The chemical problem at this site is to cover a largely helical surface where aromatic and aliphatic side chains lie among glycines and polar groups, burying the greasy parts without stranding the polar ones. The target is a Rap1a immunity protein domain-containing protein from Kiloniella, possibly a single domain of it, and the binder is an 88-residue minibinder that meets it with a four-stranded sheet and an N-terminal loop. All structures and binding outcomes here are computed, with no experiment behind them.

Target sequence: MFRIFIFGFLLFTSSNSFAGQQLTNKELAQLCNSEDRWYGGLCNGYITGTVESLLEMREQGLIAEAFCFPANTQRGQYIDLIRQSFANKAETQSAFENIVLTLREKYPCE

Starting binder: MDLEEIKQVSRIFRVGDKLVLIHIFEVKDYLYASLVTSDGSSFKIFKPKPGENAEEILAKLKEEFPEVLSELDSEELFEVIMEALSEQ

Each step changes several binder residues in the template, the best design so far, and is judged against it.

Step 1 is Glu5Ser+Phe25Trp+Ser38Tyr+Phe43Tyr. Phe25, in strand 2, lies against target Ser53, Met57 and Phe96, and Phe43, in strand 4, against target Gly49 and Glu52. In the loops, Ser38 meets target Trp38 and Glu5 grazes target Ile63. The set is predicted to weaken binding greatly. No reliable pose emerges, so the new contacts are unknown. Enlarging three interface side chains at once may overcrowd the site.

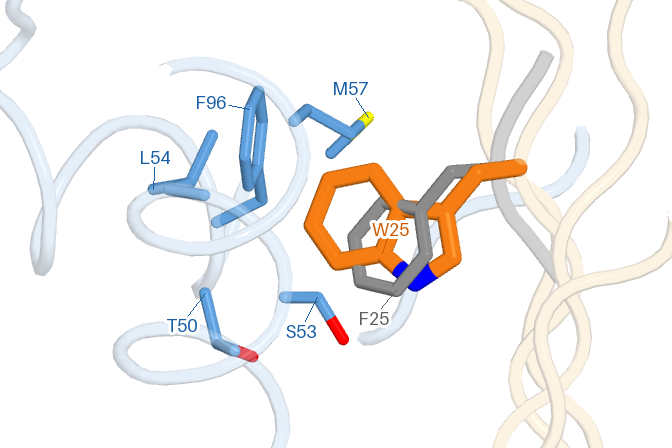
Phe25Trp near target Ser53, Met57 and Phe96, with the old side chain gray, the new one orange and the target's residues blue. The close-ups each come from a single predicted structure, whose polar contacts are dashed; the description keeps to bonds found in a majority of the models.

Step 2 is Gln8Val+Arg11Asn+Glu79Tyr. In strand 1, Gln8 hydrogen-bonds to target Gln22 and leans on target Phe96, while Arg11 skims target Ala19 through Gln21. Glu79, in helix 3, has no steady partner. Under these changes, predicted affinity moves sharply downward. Val8 keeps Phe96 but loses Gln22, and the other two engage little or nothing. The missing polar partnership is a plausible cause.

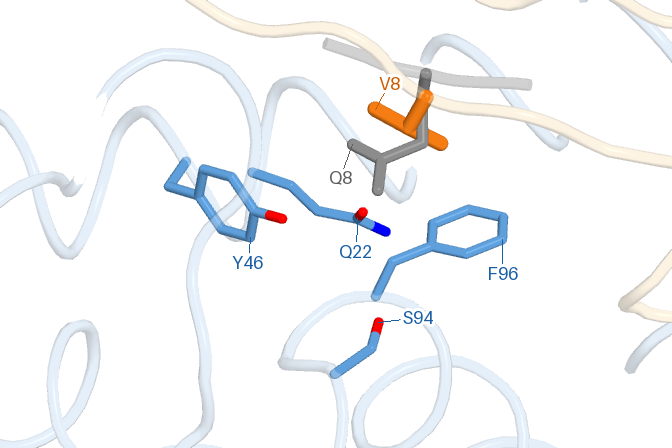
Gln8Val with target Gln22, Tyr46 and Phe96.

Step 3 is Arg14Ile+Ile45Val+Glu83Gln. Ile45, in strand 4, rests on target Glu56. Glu83, in helix 3, brushes target Ala19 through Gln21, and Arg14, in strand 1, has no lasting contact. In this variant, modelled recognition of the target is essentially intact. None of the new residues holds a steady contact, which suggests these positions contribute little. The starting design remains the template.

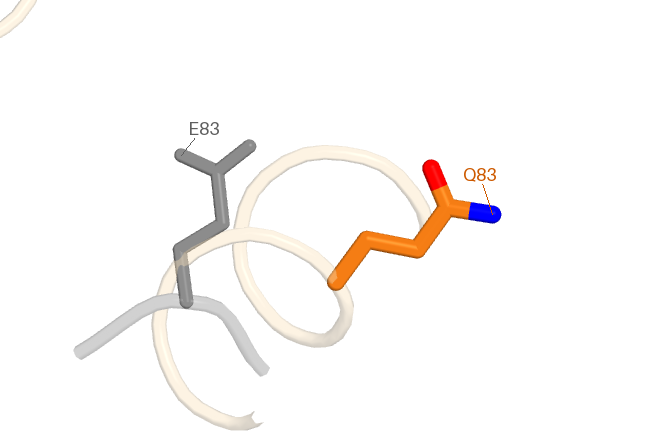
Glu83Gln, with the old binder laid onto the new pose and no target residue close enough to draw.

Step 4 is Ile6Val+Ser10Ala+Lys18Arg+Leu19Pro. Loop residue Ile6 touches target Ile63 and Phe96. Ser10, in strand 1, pairs backbone to backbone with target Gln21 and hydrogen-bonds to the backbone of target Leu23. In strand 2, Lys18 is unengaged and Leu19 covers target Tyr39 and Leu42. After these changes, predicted affinity is higher, and this becomes the template. Arg18 and Pro19 both reach target Trp38, with Pro19 retaining Tyr39 and Leu42. Val6 keeps Phe96, Ala10 keeps the backbone pairing, and binder Met1 gains a backbone bond with target Glu65. Guanidinium groups and proline rings both sit well against aromatic faces, so covering Trp38 may help, although no single change can be credited.

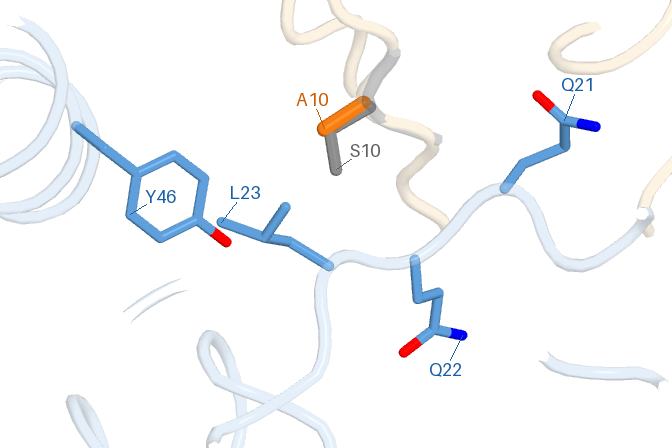
Ser10Ala beside target Gln21, Gln22 and Leu23.

Step 5 is Gln8Met+Val36Ala+Glu83Asn. Gln8 still holds target Gln22 and Phe96. Val36, in strand 3, covers target Leu42, Gly45 and Tyr46, and Glu83 is now free of the target. The combination weakens predicted binding. Met8 trades Gln22 for Tyr46, Ala36 reaches only Gly45, and Asn83 makes just a glancing contact. Both the lost hydrogen bond and the thinner hydrophobic cover could contribute.

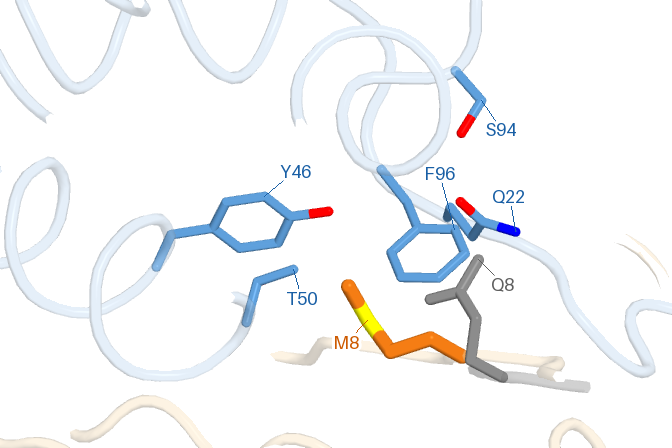
Gln8Met among target Gln22, Tyr46 and Phe96.

Step 6 is Leu21Ser+Tyr32Arg+Ile45Thr. Leu21, in strand 2, sits on target Tyr46, and Tyr32, in strand 3, on target Glu56 and Met57. Ile45 no longer has a steady contact. Under these changes, computed affinity moves downward. Arg32 forms a salt bridge with Glu56 and a hydrogen bond to target Ser53, Thr45 grazes target Gln60, and Ser21 leaves Tyr46 for target Leu42. An exposed salt bridge may not repay the removal of leucine from an aromatic patch.

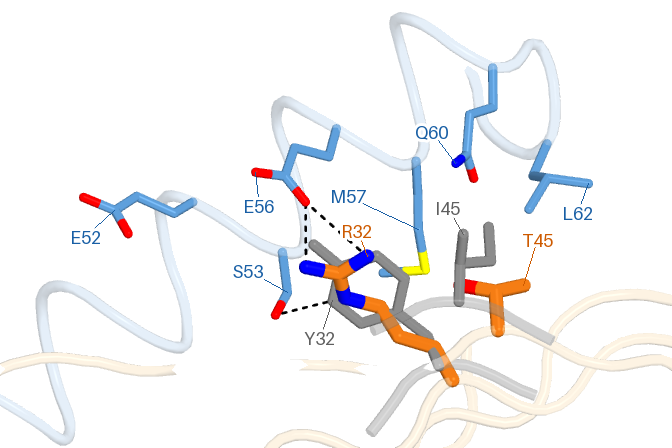
Tyr32Arg+Ile45Thr near target Ser53, Glu56, Met57 and Gln60.

Step 7 is Met1Tyr+Val6Asn+Val27Phe. Met1 nestles among target Leu54, Ile63, Ala66 and Val100, Val6 touches target Phe96, and Val27, in strand 2, meets target Met57 and Leu62. In this variant, predicted recognition is much poorer. Tyr1 keeps the backbone bonds but swaps Val100 for Phe96, Phe27 adds Ile63, and Asn6 loses Phe96. An amide may be ill suited to this greasy region, or the new rings may be too bulky.

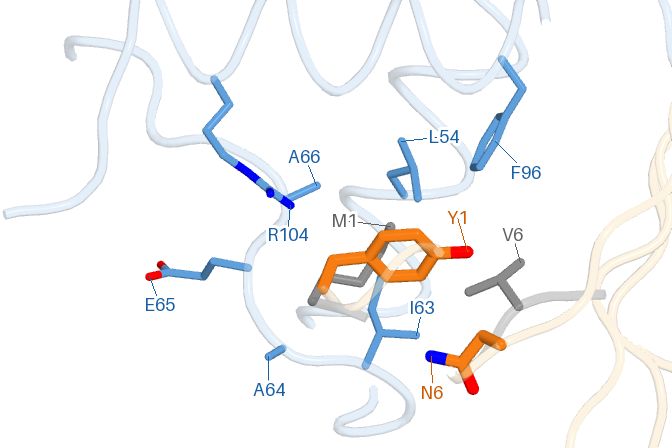
Met1Tyr+Val6Asn with target Leu54, Ile63, Ala66 and Phe96.

Step 8 is Glu5Ser+Gln8Asn+Arg11Gln+Phe25Lys. Glu5 and Arg11 lie at the fringe, by target Ile63 and Gln21 respectively. Gln8 bonds to target Gln22, and Phe25 spans target Ser53, Met57 and Phe96. After these changes, predicted affinity is about the same, so the template stays. Asn8 preserves the hydrogen bond, and Lys25 reaches the same partners as phenylalanine, presumably through its methylene chain. Binder Met1 loses its bond with target Glu65 at no evident cost.

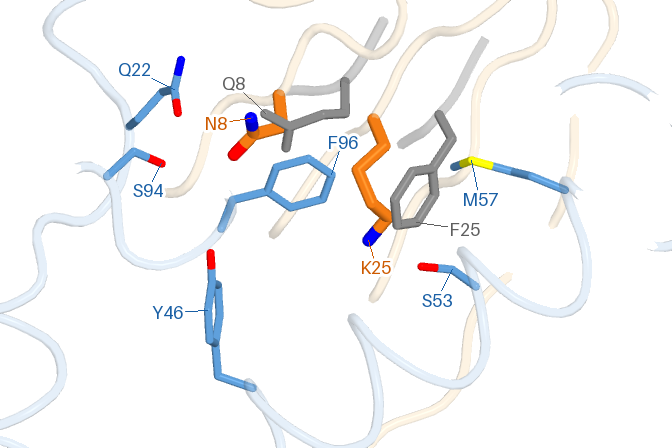
Gln8Asn+Phe25Lys with target Gln22, Ser53, Met57 and Phe96.

Step 9 is Glu5Leu+Arg11His+Phe25Leu+Glu83Asp. Only Phe25 has firm contacts beforehand, with target Ser53, Met57 and Phe96. The set is predicted to weaken binding severely. Leu25 loses Ser53, His11 hydrogen-bonds to target Gln21, Leu5 finds no partner and Asp83 only skims the surface. Since lysine is tolerated at 25, reach may matter more there than hydrophobicity, but the contacts hardly explain so large a drop.

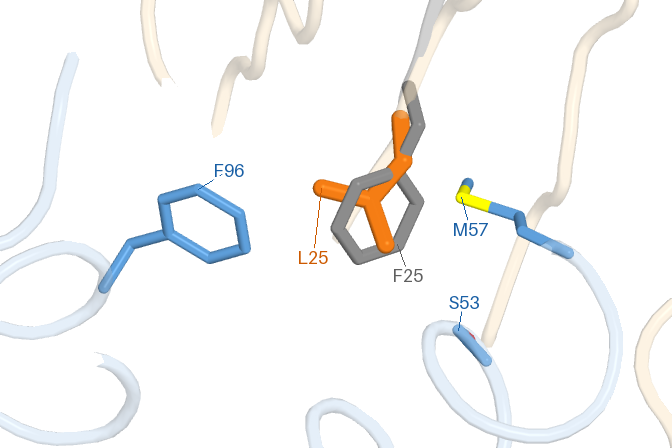
Phe25Leu with target Ser53, Met57 and Phe96.

Step 10 is Gln8Met+Ser41Thr+Glu83Leu. Gln8 bonds to target Gln22, Ser41 in strand 4 grazes target Gly45, Thr48 and Gly49, and Glu83 is unengaged. Under these changes, modelled affinity moves far downward. Met8 contacts Gln22 and target Tyr46 and Phe96, but hydrogen-bonds only through its backbone. Thr41 remains marginal, Leu83 finds target Phe18, and binder Val36 slips off Tyr46. Added nonpolar contact apparently does not make up for the side-chain amide at 8, though its share of the loss is uncertain.

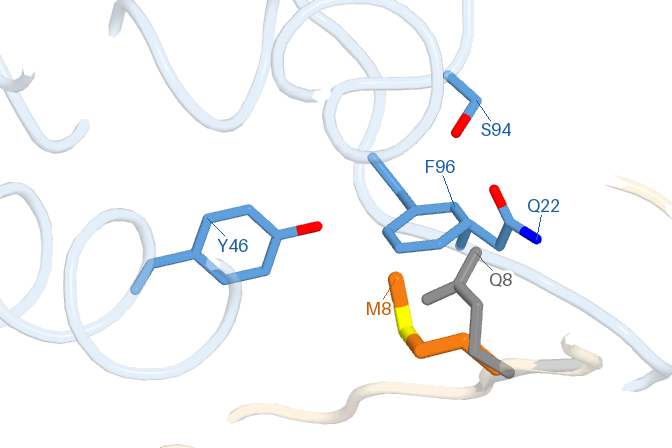
Gln8Met beside target Gln22, Tyr46 and Phe96.

Step 11 is Gln8Met+Ile12Val+Arg18Trp+Val36Asn. Gln8 holds target Gln22, Ile12 in strand 1 touches target Leu31 and Leu42, Arg18 lies on target Trp38, and Val36 covers target Leu42, Gly45 and Tyr46. In this variant, computed recognition is far poorer. The pose shifts, and binder Lys28 and Tyr30 come off target Leu62. Met8 again bonds only through its backbone, Val12 loses Leu31, and Trp18 turns to target Arg37. Asn36 hydrogen-bonds to target Thr48 and the Gly45 backbone, but abandons Leu42 and Tyr46. The new polar bonds seem a poor exchange for the lost packing.

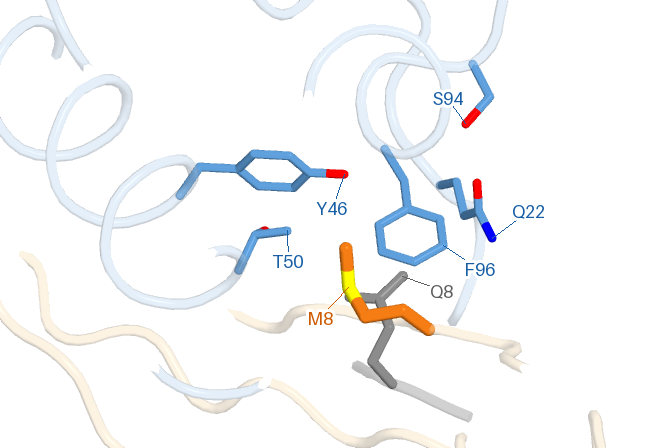
Gln8Met in the step 11 variant, with target Gln22, Tyr46 and Phe96.

Step 12 is Glu5Asp+His23Ile+Lys28Gly+Val36Ala. Glu5 is peripheral, His23 in strand 2 rests on target Tyr46, and loop residue Lys28 on target Leu62. Val36 covers target Leu42, Gly45 and Tyr46. After these changes, predicted affinity is lower. Ile23 keeps Tyr46, but Asp5 and Gly28 touch nothing steadily and Ala36 again retains only Gly45. Binder Met1 also loosens its hold. Trimming side chains at 28 and 36 probably leaves hydrophobic surface uncovered.

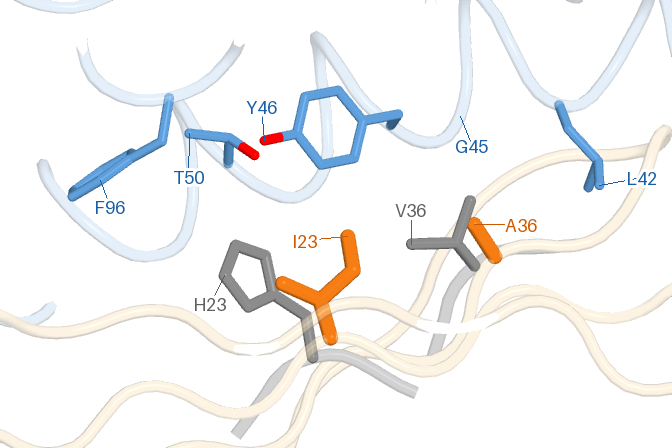
Val36Ala+His23Ile over target Leu42, Gly45 and Tyr46.

Step 13 is Glu5Ile+Arg11Lys+Val20Leu+Val36Thr. Glu5, Arg11 and strand 2 residue Val20 only brush the target, whereas Val36 sits on target Leu42, Gly45 and Tyr46. The set weakens modelled binding. Ile5 gains target Phe96, Lys11 and Leu20 are unengaged, and binder Met1 leaves target Leu54 and Ile63. Thr36, despite its valine-like shape, loses Tyr46. Every replacement at 36 has dropped that contact, suggesting a need for a fully nonpolar branch.

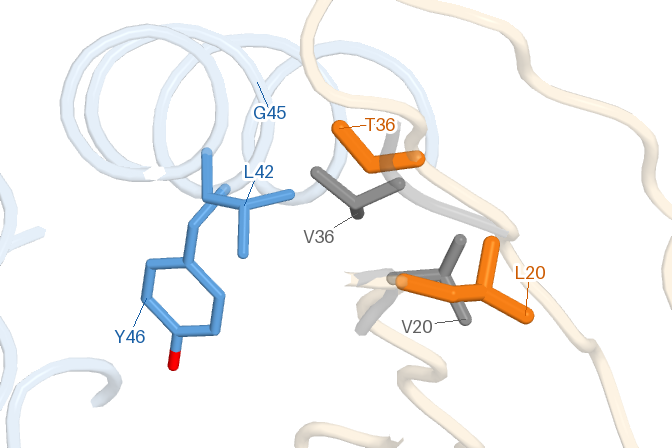
Val36Thr+Val20Leu near target Leu42, Gly45 and Tyr46.

Step 14 is Glu5Leu+Val6Ala+Lys28Arg+Glu83Ala. Val6 touches target Phe96 and Lys28 target Leu62, while the glutamates have little or no contact. Under these changes, predicted affinity moves steeply downward. Leu5 and Ala6 have no steady partners, Arg28 and Ala83 only graze the target, and binder Met1 loses target Val100. As with Asn6, removing the branched hydrocarbon at 6 may unsettle the N-terminal loop.

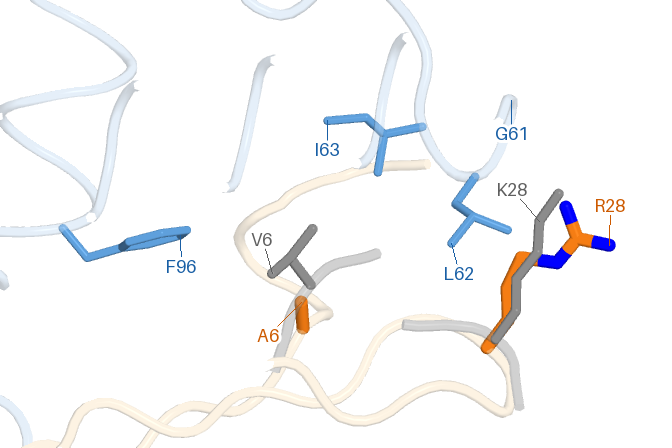
Lys28Arg+Val6Ala near target Leu62, Ile63 and Phe96.

Step 15 is Leu3Val+Tyr32Leu+Lys44Val. Loop residue Leu3 contacts target Phe96, Glu97, Val100 and Leu101. Tyr32 lies on target Glu56 and Met57, and Lys44, in strand 4, is unengaged. In this variant, predicted recognition is better, and it becomes the template. Val3 settles against target Ile63, Ala66 and Val100. Binder Met1 now pairs its backbone with target Ala64, and binder Glu4 forms a salt bridge with target Arg104. Leu32 meets target Ser53 and Glu56. The reseated loop may explain the gain, though Val44, still without contact, could help by favoring strand structure.

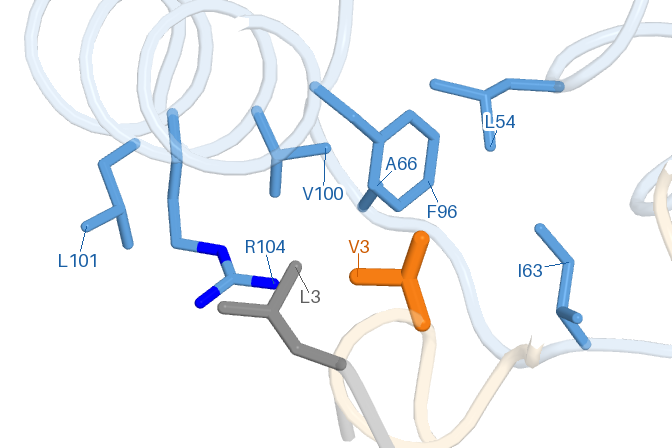
Leu3Val among target Ile63, Ala66, Phe96 and Val100.

Step 16 is Asp2Ser+Phe13Leu+His23Ile+Gln88Asn. His23 rests on target Tyr46 and Asp2 grazes target Ala64. Phe13 in strand 1 and the terminal Gln88 have no steady partners. After these changes, computed affinity is about the same, and the template stays. Ile23 keeps Tyr46 and the others remain peripheral. Binder Gln8 switches its hydrogen bond from target Gln22 to Tyr46, so that particular pairing appears replaceable.

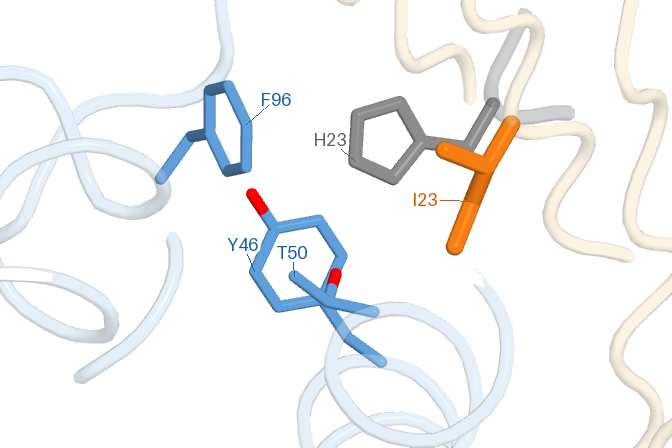
His23Ile beside target Tyr46, Thr50 and Phe96.

The best design is the step 15 template, which carries Leu3Val+Ile6Val+Ser10Ala+Lys18Arg+Leu19Pro+Tyr32Leu+Lys44Val. It is predicted to bind far better than the start, with a confidently modelled interface.

Final binder: MDVEEVKQVARIFRVGDRPVLIHIFEVKDYLLASLVTSDGSSFVIFKPKPGENAEEILAKLKEEFPEVLSELDSEELFEVIMEALSEQ

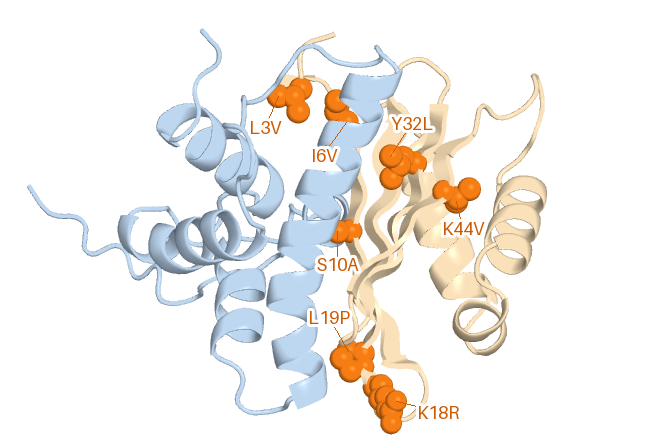
The whole final complex, target pale blue and binder pale orange, with side chains that differ from the start as orange spheres.

For this target, the predictions favor a sheet that keeps its hydrophobic patches covered, although no change is tested alone. That means valine at binder 36 over target Leu42, Gly45 and Tyr46, leucine at 21 and histidine or isoleucine at 23 on Tyr46, and Arg18 with Pro19 against target Trp38. Binder 25 suits a side chain that spans target Ser53, Met57 and Phe96, as phenylalanine and lysine do. Binder 32 accepts leucine, while Val27, Lys28 and Tyr30 cover target Leu62.

Along the edge, the predictions favor an amide at binder 8, near target Gln22, and backbone pairing between binder 10 and target Gln21. The N-terminal loop fares best with valines at 3 and 6, its backbone bonded to target Ala64 and its Glu4 paired with target Arg104.

They disfavor combinations that put a nonpolar residue at binder 8, shrink 6 below valine, make 6, 21 or 36 polar, reduce 36 to alanine, or add several bulky aromatics at once. A new hydrogen bond or salt bridge is not expected to rescue a design that gives up its hydrophobic packing.